Mutating a minibinder against a bacterial TIR domain protein

The target was a bacterial TIR domain-containing protein, and the sequence used may represent only one domain of it.

Target sequence: MSVVFLSYAHRDHHFADLLALKMKDAGIDVWRDNGSLRPGRDWRRGIEHAISNSVAVVVAISKSSSESSYCTFEWSYALGNGRDLIPLKLEECAVHPRLASIQHLDFSIIGALPWETLVESIREIETNVQREQDLDVPAPSPAGPQEPTDTTARAILAYLNQRGYQAISYERVRQRIDASLTDERLNALVLANPTVFRQARLKTRQPGLAKHQP

Starting minibinder, 74 residues in three helices: SQFEADKERQAGLQIALKEAELGRELTEDEIFMVYADVILFIIDLEEEYGPVDLGLDPELDQRFFEEFMRRQAQ

The site centred on the target helix running from Ser69 to Asn81, flanked by the charged residues Arg44, Glu48 and Arg98. The binder's second helix lay along this surface, and its first helix reached the target around Tyr77. All structures and effects described here came from computational predictions of the complex, with nothing measured. Each mutant was compared with the parent, meaning the best design so far.

The first mutation, Ala36Glu, replaced a small residue in the binder's second helix that rested against target Thr72 and Phe73. The variant was predicted to lose a great deal of affinity, and it could not be placed on the target with confidence. Probably a larger, charged side chain could be neither fitted nor solvated in so close a contact.

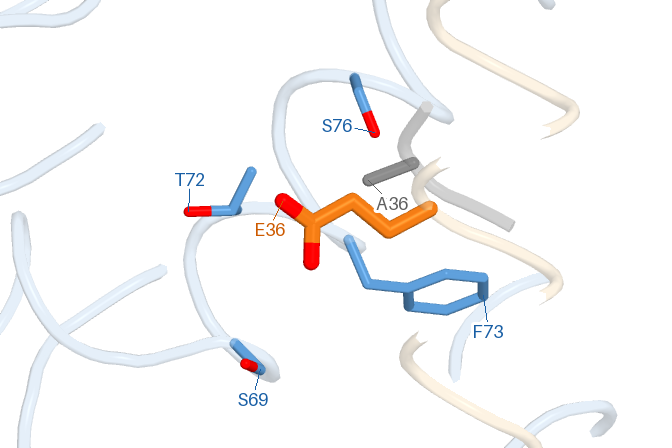
Ala36Glu beside target Ser69, Thr72, Phe73 and Ser76, with the old side chain gray, the new one orange and target residues blue. The close-ups each come from a single predicted structure, whose polar contacts are dashed; the discussion ignores those that don't recur across predictions.

Ile39Leu altered the next turn of that helix, where isoleucine touched target Phe73, Ser76 and Tyr77. Modelled recognition of the target was poorer than in the parent. Leucine reached the same partners, although binder Glu28 parted from target Tyr70. Since the two side chains are isomers, the position of the branch probably mattered to the fit.

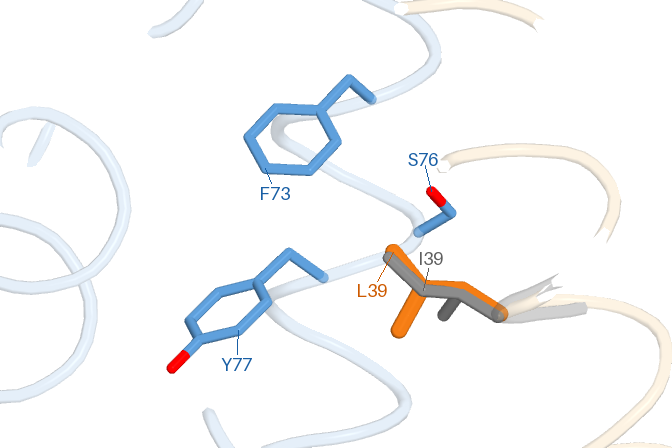
Ile39Leu with target Phe73, Ser76 and Tyr77, the parent overlaid on the new pose.

Tyr49Phe removed a hydroxyl at the end of the second helix, where tyrosine lay against target Thr204 and made a backbone hydrogen bond to Gln206. With this change, computed affinity held about steady. Phenylalanine made a backbone hydrogen bond to target Arg172 instead, suggesting that contacts at this edge were interchangeable. The parent was kept.

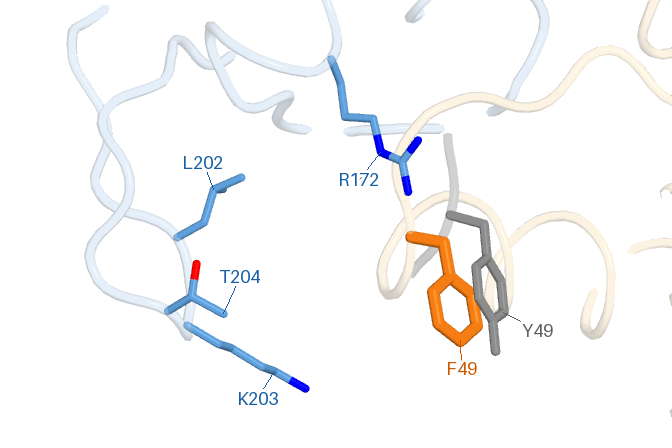
Tyr49Phe with target Arg172, Leu202, Lys203 and Thr204.

Glu8Asp shortened an acid in the first helix that formed a salt bridge with target Arg44 and sat near the like-charged Glu48. The variant was expected to keep roughly the parent's affinity, and was not adopted. Aspartate paired with target Arg44 and Arg45, while binder Glu28 moved from target Tyr70 to Trp43. The added pairing may have been worth little with Glu48 still close.

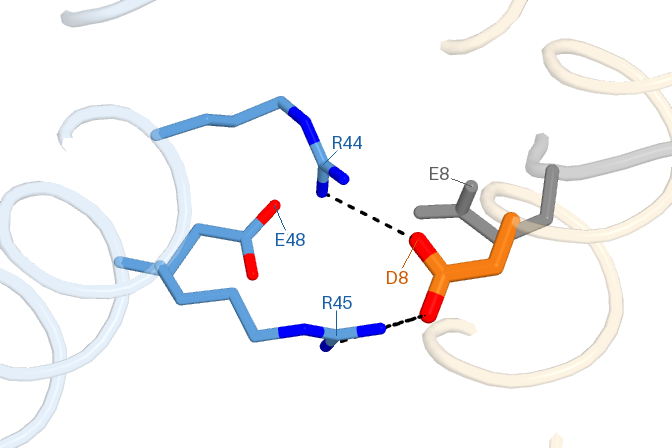
Glu8Asp with target Arg44, Arg45 and Glu48.

Glu46Phe put an aromatic ring in place of a second-helix acid that paired with target Arg172. Predicted recognition was about equal to that of the parent, which stayed in place. The binder shifted, its Pro51 met target Tyr165, and the ring found no lasting partner. The salt bridge therefore seemed dispensable.

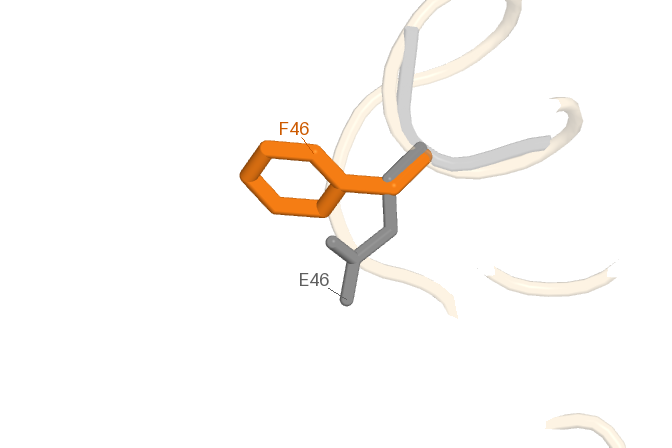
Glu46Phe with the parent overlaid on the new pose and no target residue near enough to draw.

Glu46Arg reversed the charge of the same glutamate, the partner of target Arg172. Through this mutation predicted affinity rose, and the mutant became the parent. The binder repositioned, its Glu28 left target Tyr70, and the arginine only grazed target Gly80, so direct contacts did not explain the gain. Because phenylalanine had also removed the acid without benefit, the positive charge may have helped, perhaps by easing repulsion along this acidic stretch of the binder.

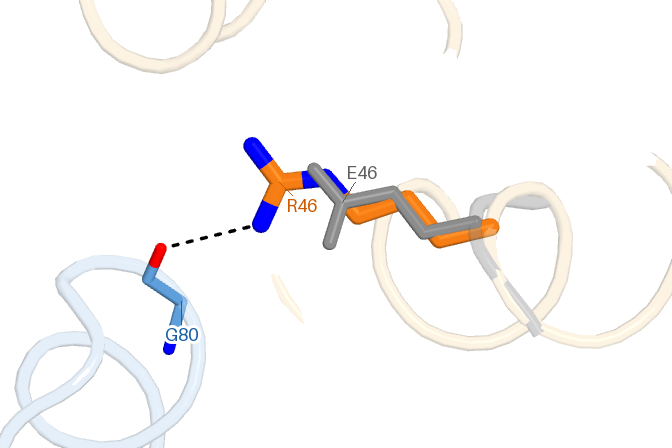
Glu46Arg with target Gly80, the previous parent overlaid on the new pose.

With Arg46 carried forward, Phe3Thr replaced a first-helix ring that lay against target Tyr77, Gly80 and Asn81. The variant was predicted to lose affinity. Threonine made no persistent contact, and binder Lys7 also came away from Tyr77. The small polar side chain probably could not cover the surface that the ring had covered.

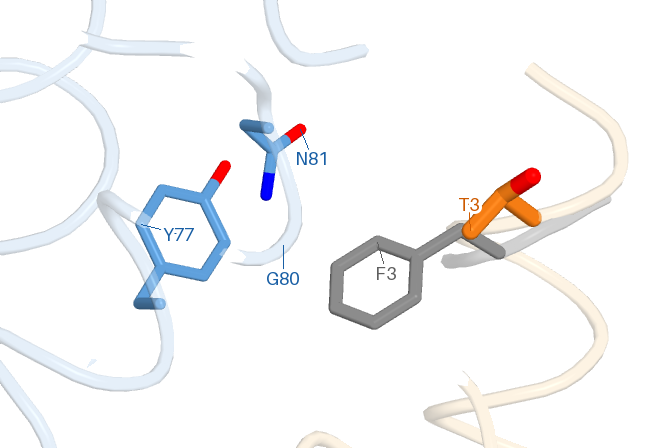
Phe3Thr with target Tyr77, Gly80 and Asn81.

Ala73Arg changed a residue near the end of the third helix that had no regular contact with the target. In this variant, computed recognition was weaker than in the parent. Arginine found no partner either, and the pose changed. The contacts left the loss unexplained, but extra positive charge was evidently not helpful everywhere.

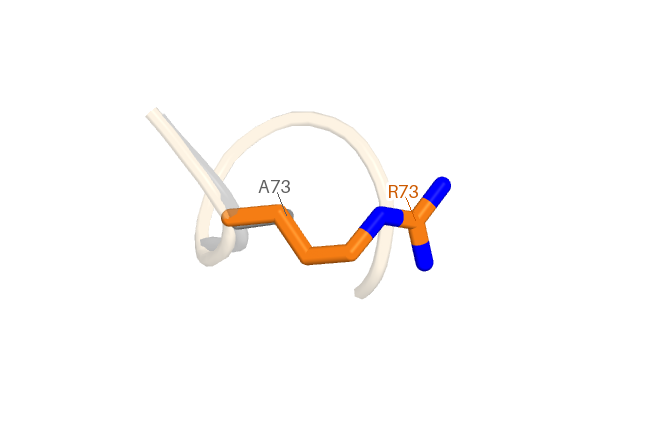
Ala73Arg with the parent overlaid on the new pose and no target residue within drawing range.

Asp29Leu exchanged an acid early in the second helix, hydrogen bonded to target Ser69, for a hydrophobic residue. So modified, the binder fell in predicted affinity. Leucine leaned on target Tyr70, the binder moved, and its Met33 lost touch with target Thr72. The new nonpolar contact apparently did not repay the lost hydrogen bond and packing.

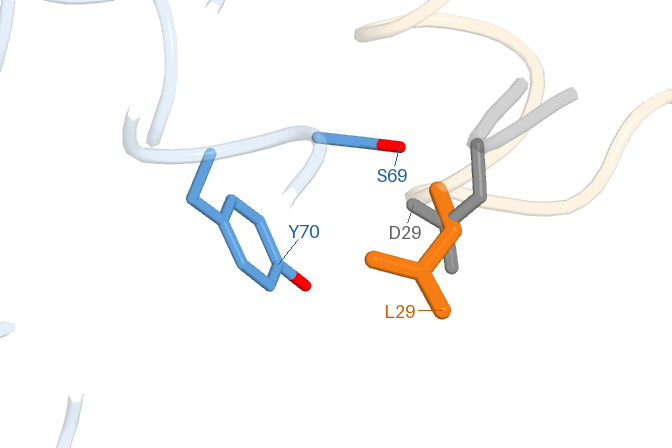
Asp29Leu with target Ser69 and Tyr70.

Ile39Glu placed a charge where isoleucine sat among target Phe73, Ser76 and Tyr77. The variant was expected to bind far more weakly than the parent. Glutamate touched Ser76, Tyr77 and Gly80 but not Phe73. In addition, binder Phe3 lost target Tyr77 and Asn81, and binder Glu4 lost its hydrogen bond to Tyr77. Burying a carboxylate among aromatic rings was probably costly, and the disturbance seemed to spread to the first helix.

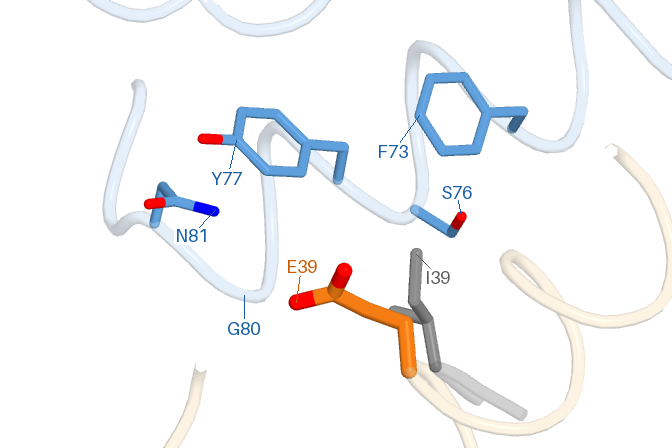
Ile39Glu with target Phe73, Ser76, Tyr77, Gly80 and Asn81.

Ile15Asp altered a first-helix residue that, in the parent, rested on target Gly164 and Tyr165. Modelled recognition was poorer in this mutant. Aspartate held no stable contact, the pose shifted, and binder Met33 separated from target Thr72. A short acid, which prefers water, was likely a poor substitute for nonpolar contact with a tyrosine.

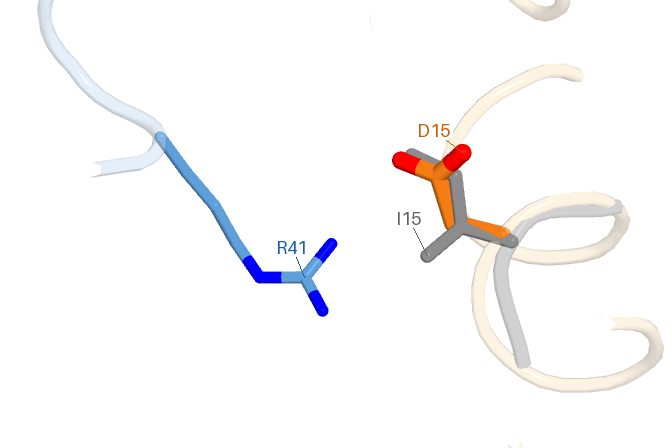
Ile15Asp with target Arg41, the parent overlaid on the new pose.

Lys7Met removed the charge from a first-helix residue that paired with target Glu48, lay along Tyr77 and came near the like-charged Arg44. The mutation lowered computed affinity. Methionine kept the Tyr77 contact, but the binder moved, and its Phe32 traded target Arg44 and Ile47 for Trp43. The salt bridge seemed to be worth more than any relief from repulsion.

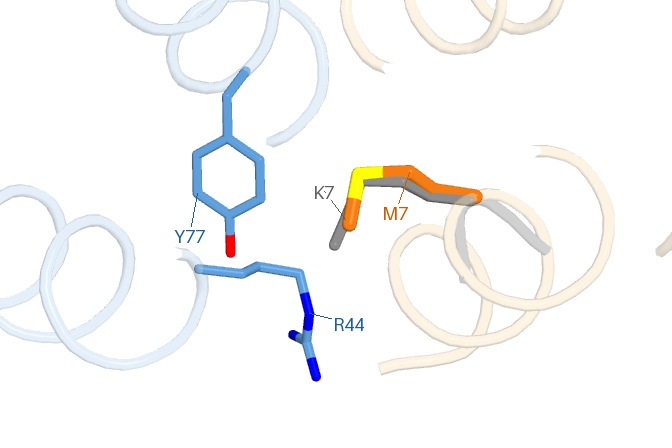
Lys7Met with target Arg44 and Tyr77, the parent overlaid on the new pose.

Phe32Asn put a small amide in place of a second-helix ring that touched target Arg44, Ile47, Ser69, Tyr70 and Phe73. The variant was predicted to gain affinity and became the parent. In a shifted pose, asparagine sat against Ser69 and hydrogen bonded to both Ser69 and Arg44. Binder Glu28 took over from Glu8 as the salt-bridge partner of Arg44, binder Lys7 was no longer near that arginine, and binder Phe3 left target Asn81. Better polar pairing around Arg44 probably outweighed the loss of broad aromatic contact.

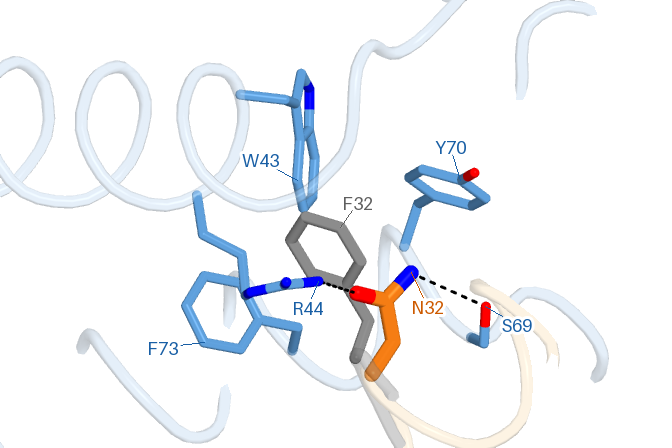
Phe32Asn with target Trp43, Arg44, Ser69, Tyr70 and Phe73, the previous parent overlaid on the new pose.

On the Phe32Asn+Glu46Arg parent, Ile43Leu changed a second-helix residue that met target Leu79 and Gly80. Predicted recognition was worse than in the parent. Leucine retained both partners, but binder Ile39 lost target Phe73, and binder Gln72 lost a hydrogen bond to target His96. As at position 39, different branching may have upset the fit elsewhere.

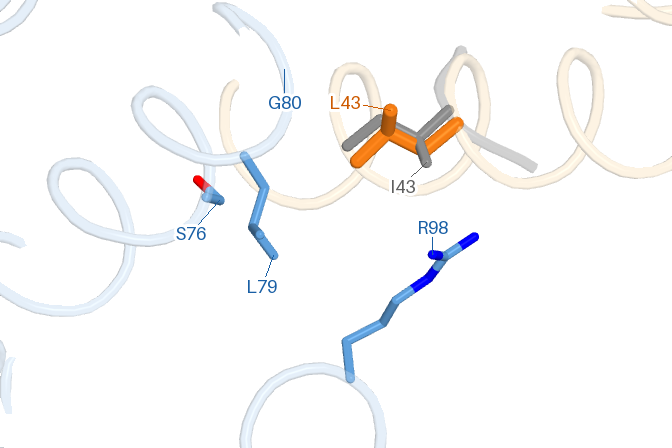
Ile43Leu with target Ser76, Leu79, Gly80 and Arg98.

Asp61Ile replaced a third-helix acid that had no consistent partner on the target. Modelled affinity stayed about level through this change, and the parent was retained. Although the pose shifted, isoleucine also remained free of the target, which suggested that the position contributed little to the interface.

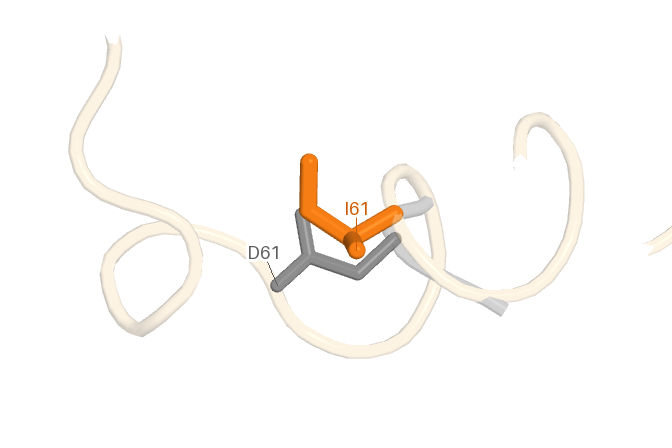
Asp61Ile with the parent overlaid on the new pose and no target residue close enough to show.

Asp53Thr removed an acid from the loop after the second helix, again one without lasting target contact. The variant was expected to bind about as well as the parent and was not carried forward. Threonine gained no partner, but the binder moved so that its Tyr49 met target Tyr165 and its Leu60 met target Arg163. These outlying contacts apparently brought no net benefit.

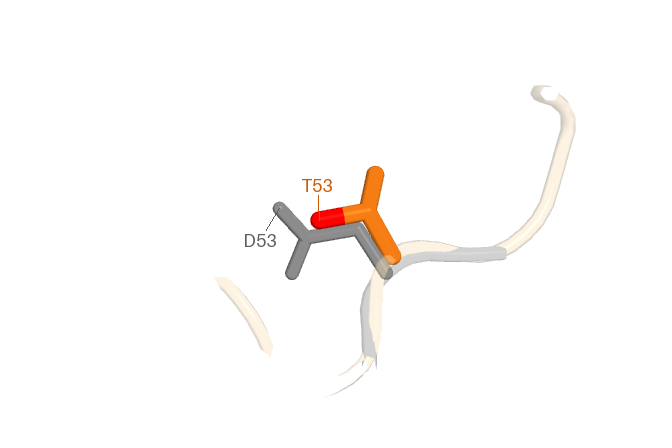
Asp53Thr with the parent overlaid on the new pose and no target residue near enough to draw.

Met33Tyr introduced a ring where a flexible second-helix side chain lay against target Ser69 and Thr72. Computed recognition was poorer than in the parent. Tyrosine kept those contacts and added hydrogen bonds to the backbone of target Glu67 and Ser69, yet the binder shifted and its Gln72 lost the bond to target His96. Making room for the ring may have cost more than the new bonds returned.

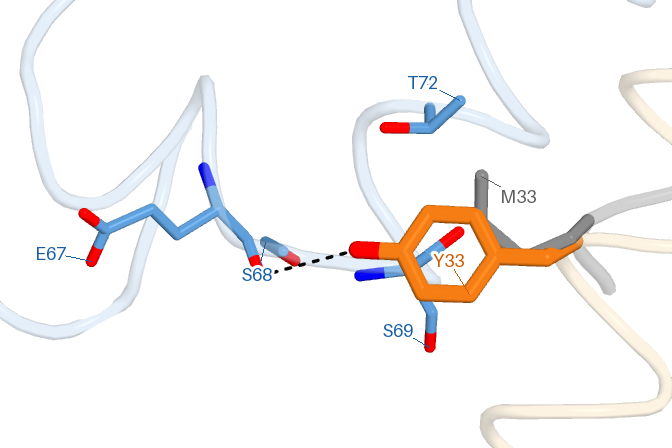
Met33Tyr with target Glu67, Ser68, Ser69 and Thr72.

The best design overall was Phe32Asn+Glu46Arg. It was predicted to bind far better than the starting design, and its interface was modelled with confidence.

Final sequence: SQFEADKERQAGLQIALKEAELGRELTEDEINMVYADVILFIIDLREEYGPVDLGLDPELDQRFFEEFMRRQAQ

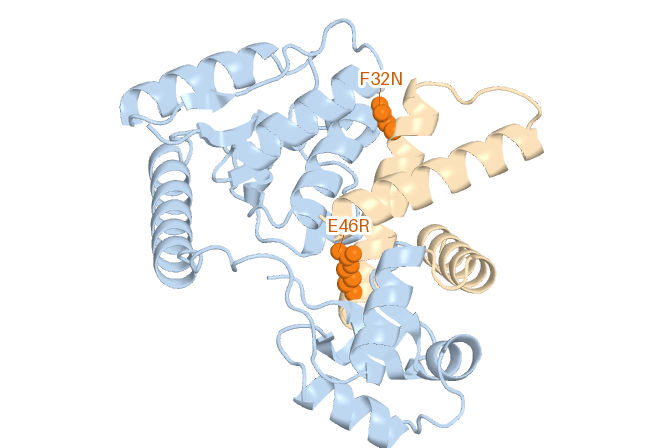
The whole final complex, with the target pale blue, the binder pale orange and the side chains from Phe32Asn+Glu46Arg as orange spheres.

The predictions favored a closely fitted nonpolar face on the binder's second helix: a small Ala36 against target Thr72, a flexible Met33 against Ser69 and Thr72, Ile39 among Phe73, Ser76 and Tyr77, and Ile43 against Leu79 and Gly80. On the first helix, they favored an aromatic Phe3 beside target Tyr77, a positive Lys7 opposite target Glu48, and isoleucine over aspartate at position 15.

Around target Arg44 and Ser69 they favored polar partners, namely binder Asn32 and Asp29, accompanied by a salt bridge from Glu28. Arginine was preferred at binder position 46, though without a clear contact to explain it. In the final model, binder Leu40 lay against target Trp75 and His96, binder Asp44 and Glu47 paired with target Arg98, and binder Glu48 paired with target Arg205, but these positions were never varied.

Above all, the predictions argued against acids at binder positions 36 and 39. They also disfavored leucine at 29, 39 or 43, tyrosine at 33, arginine at 73, and giving up the ring at 3 or the charge at 7.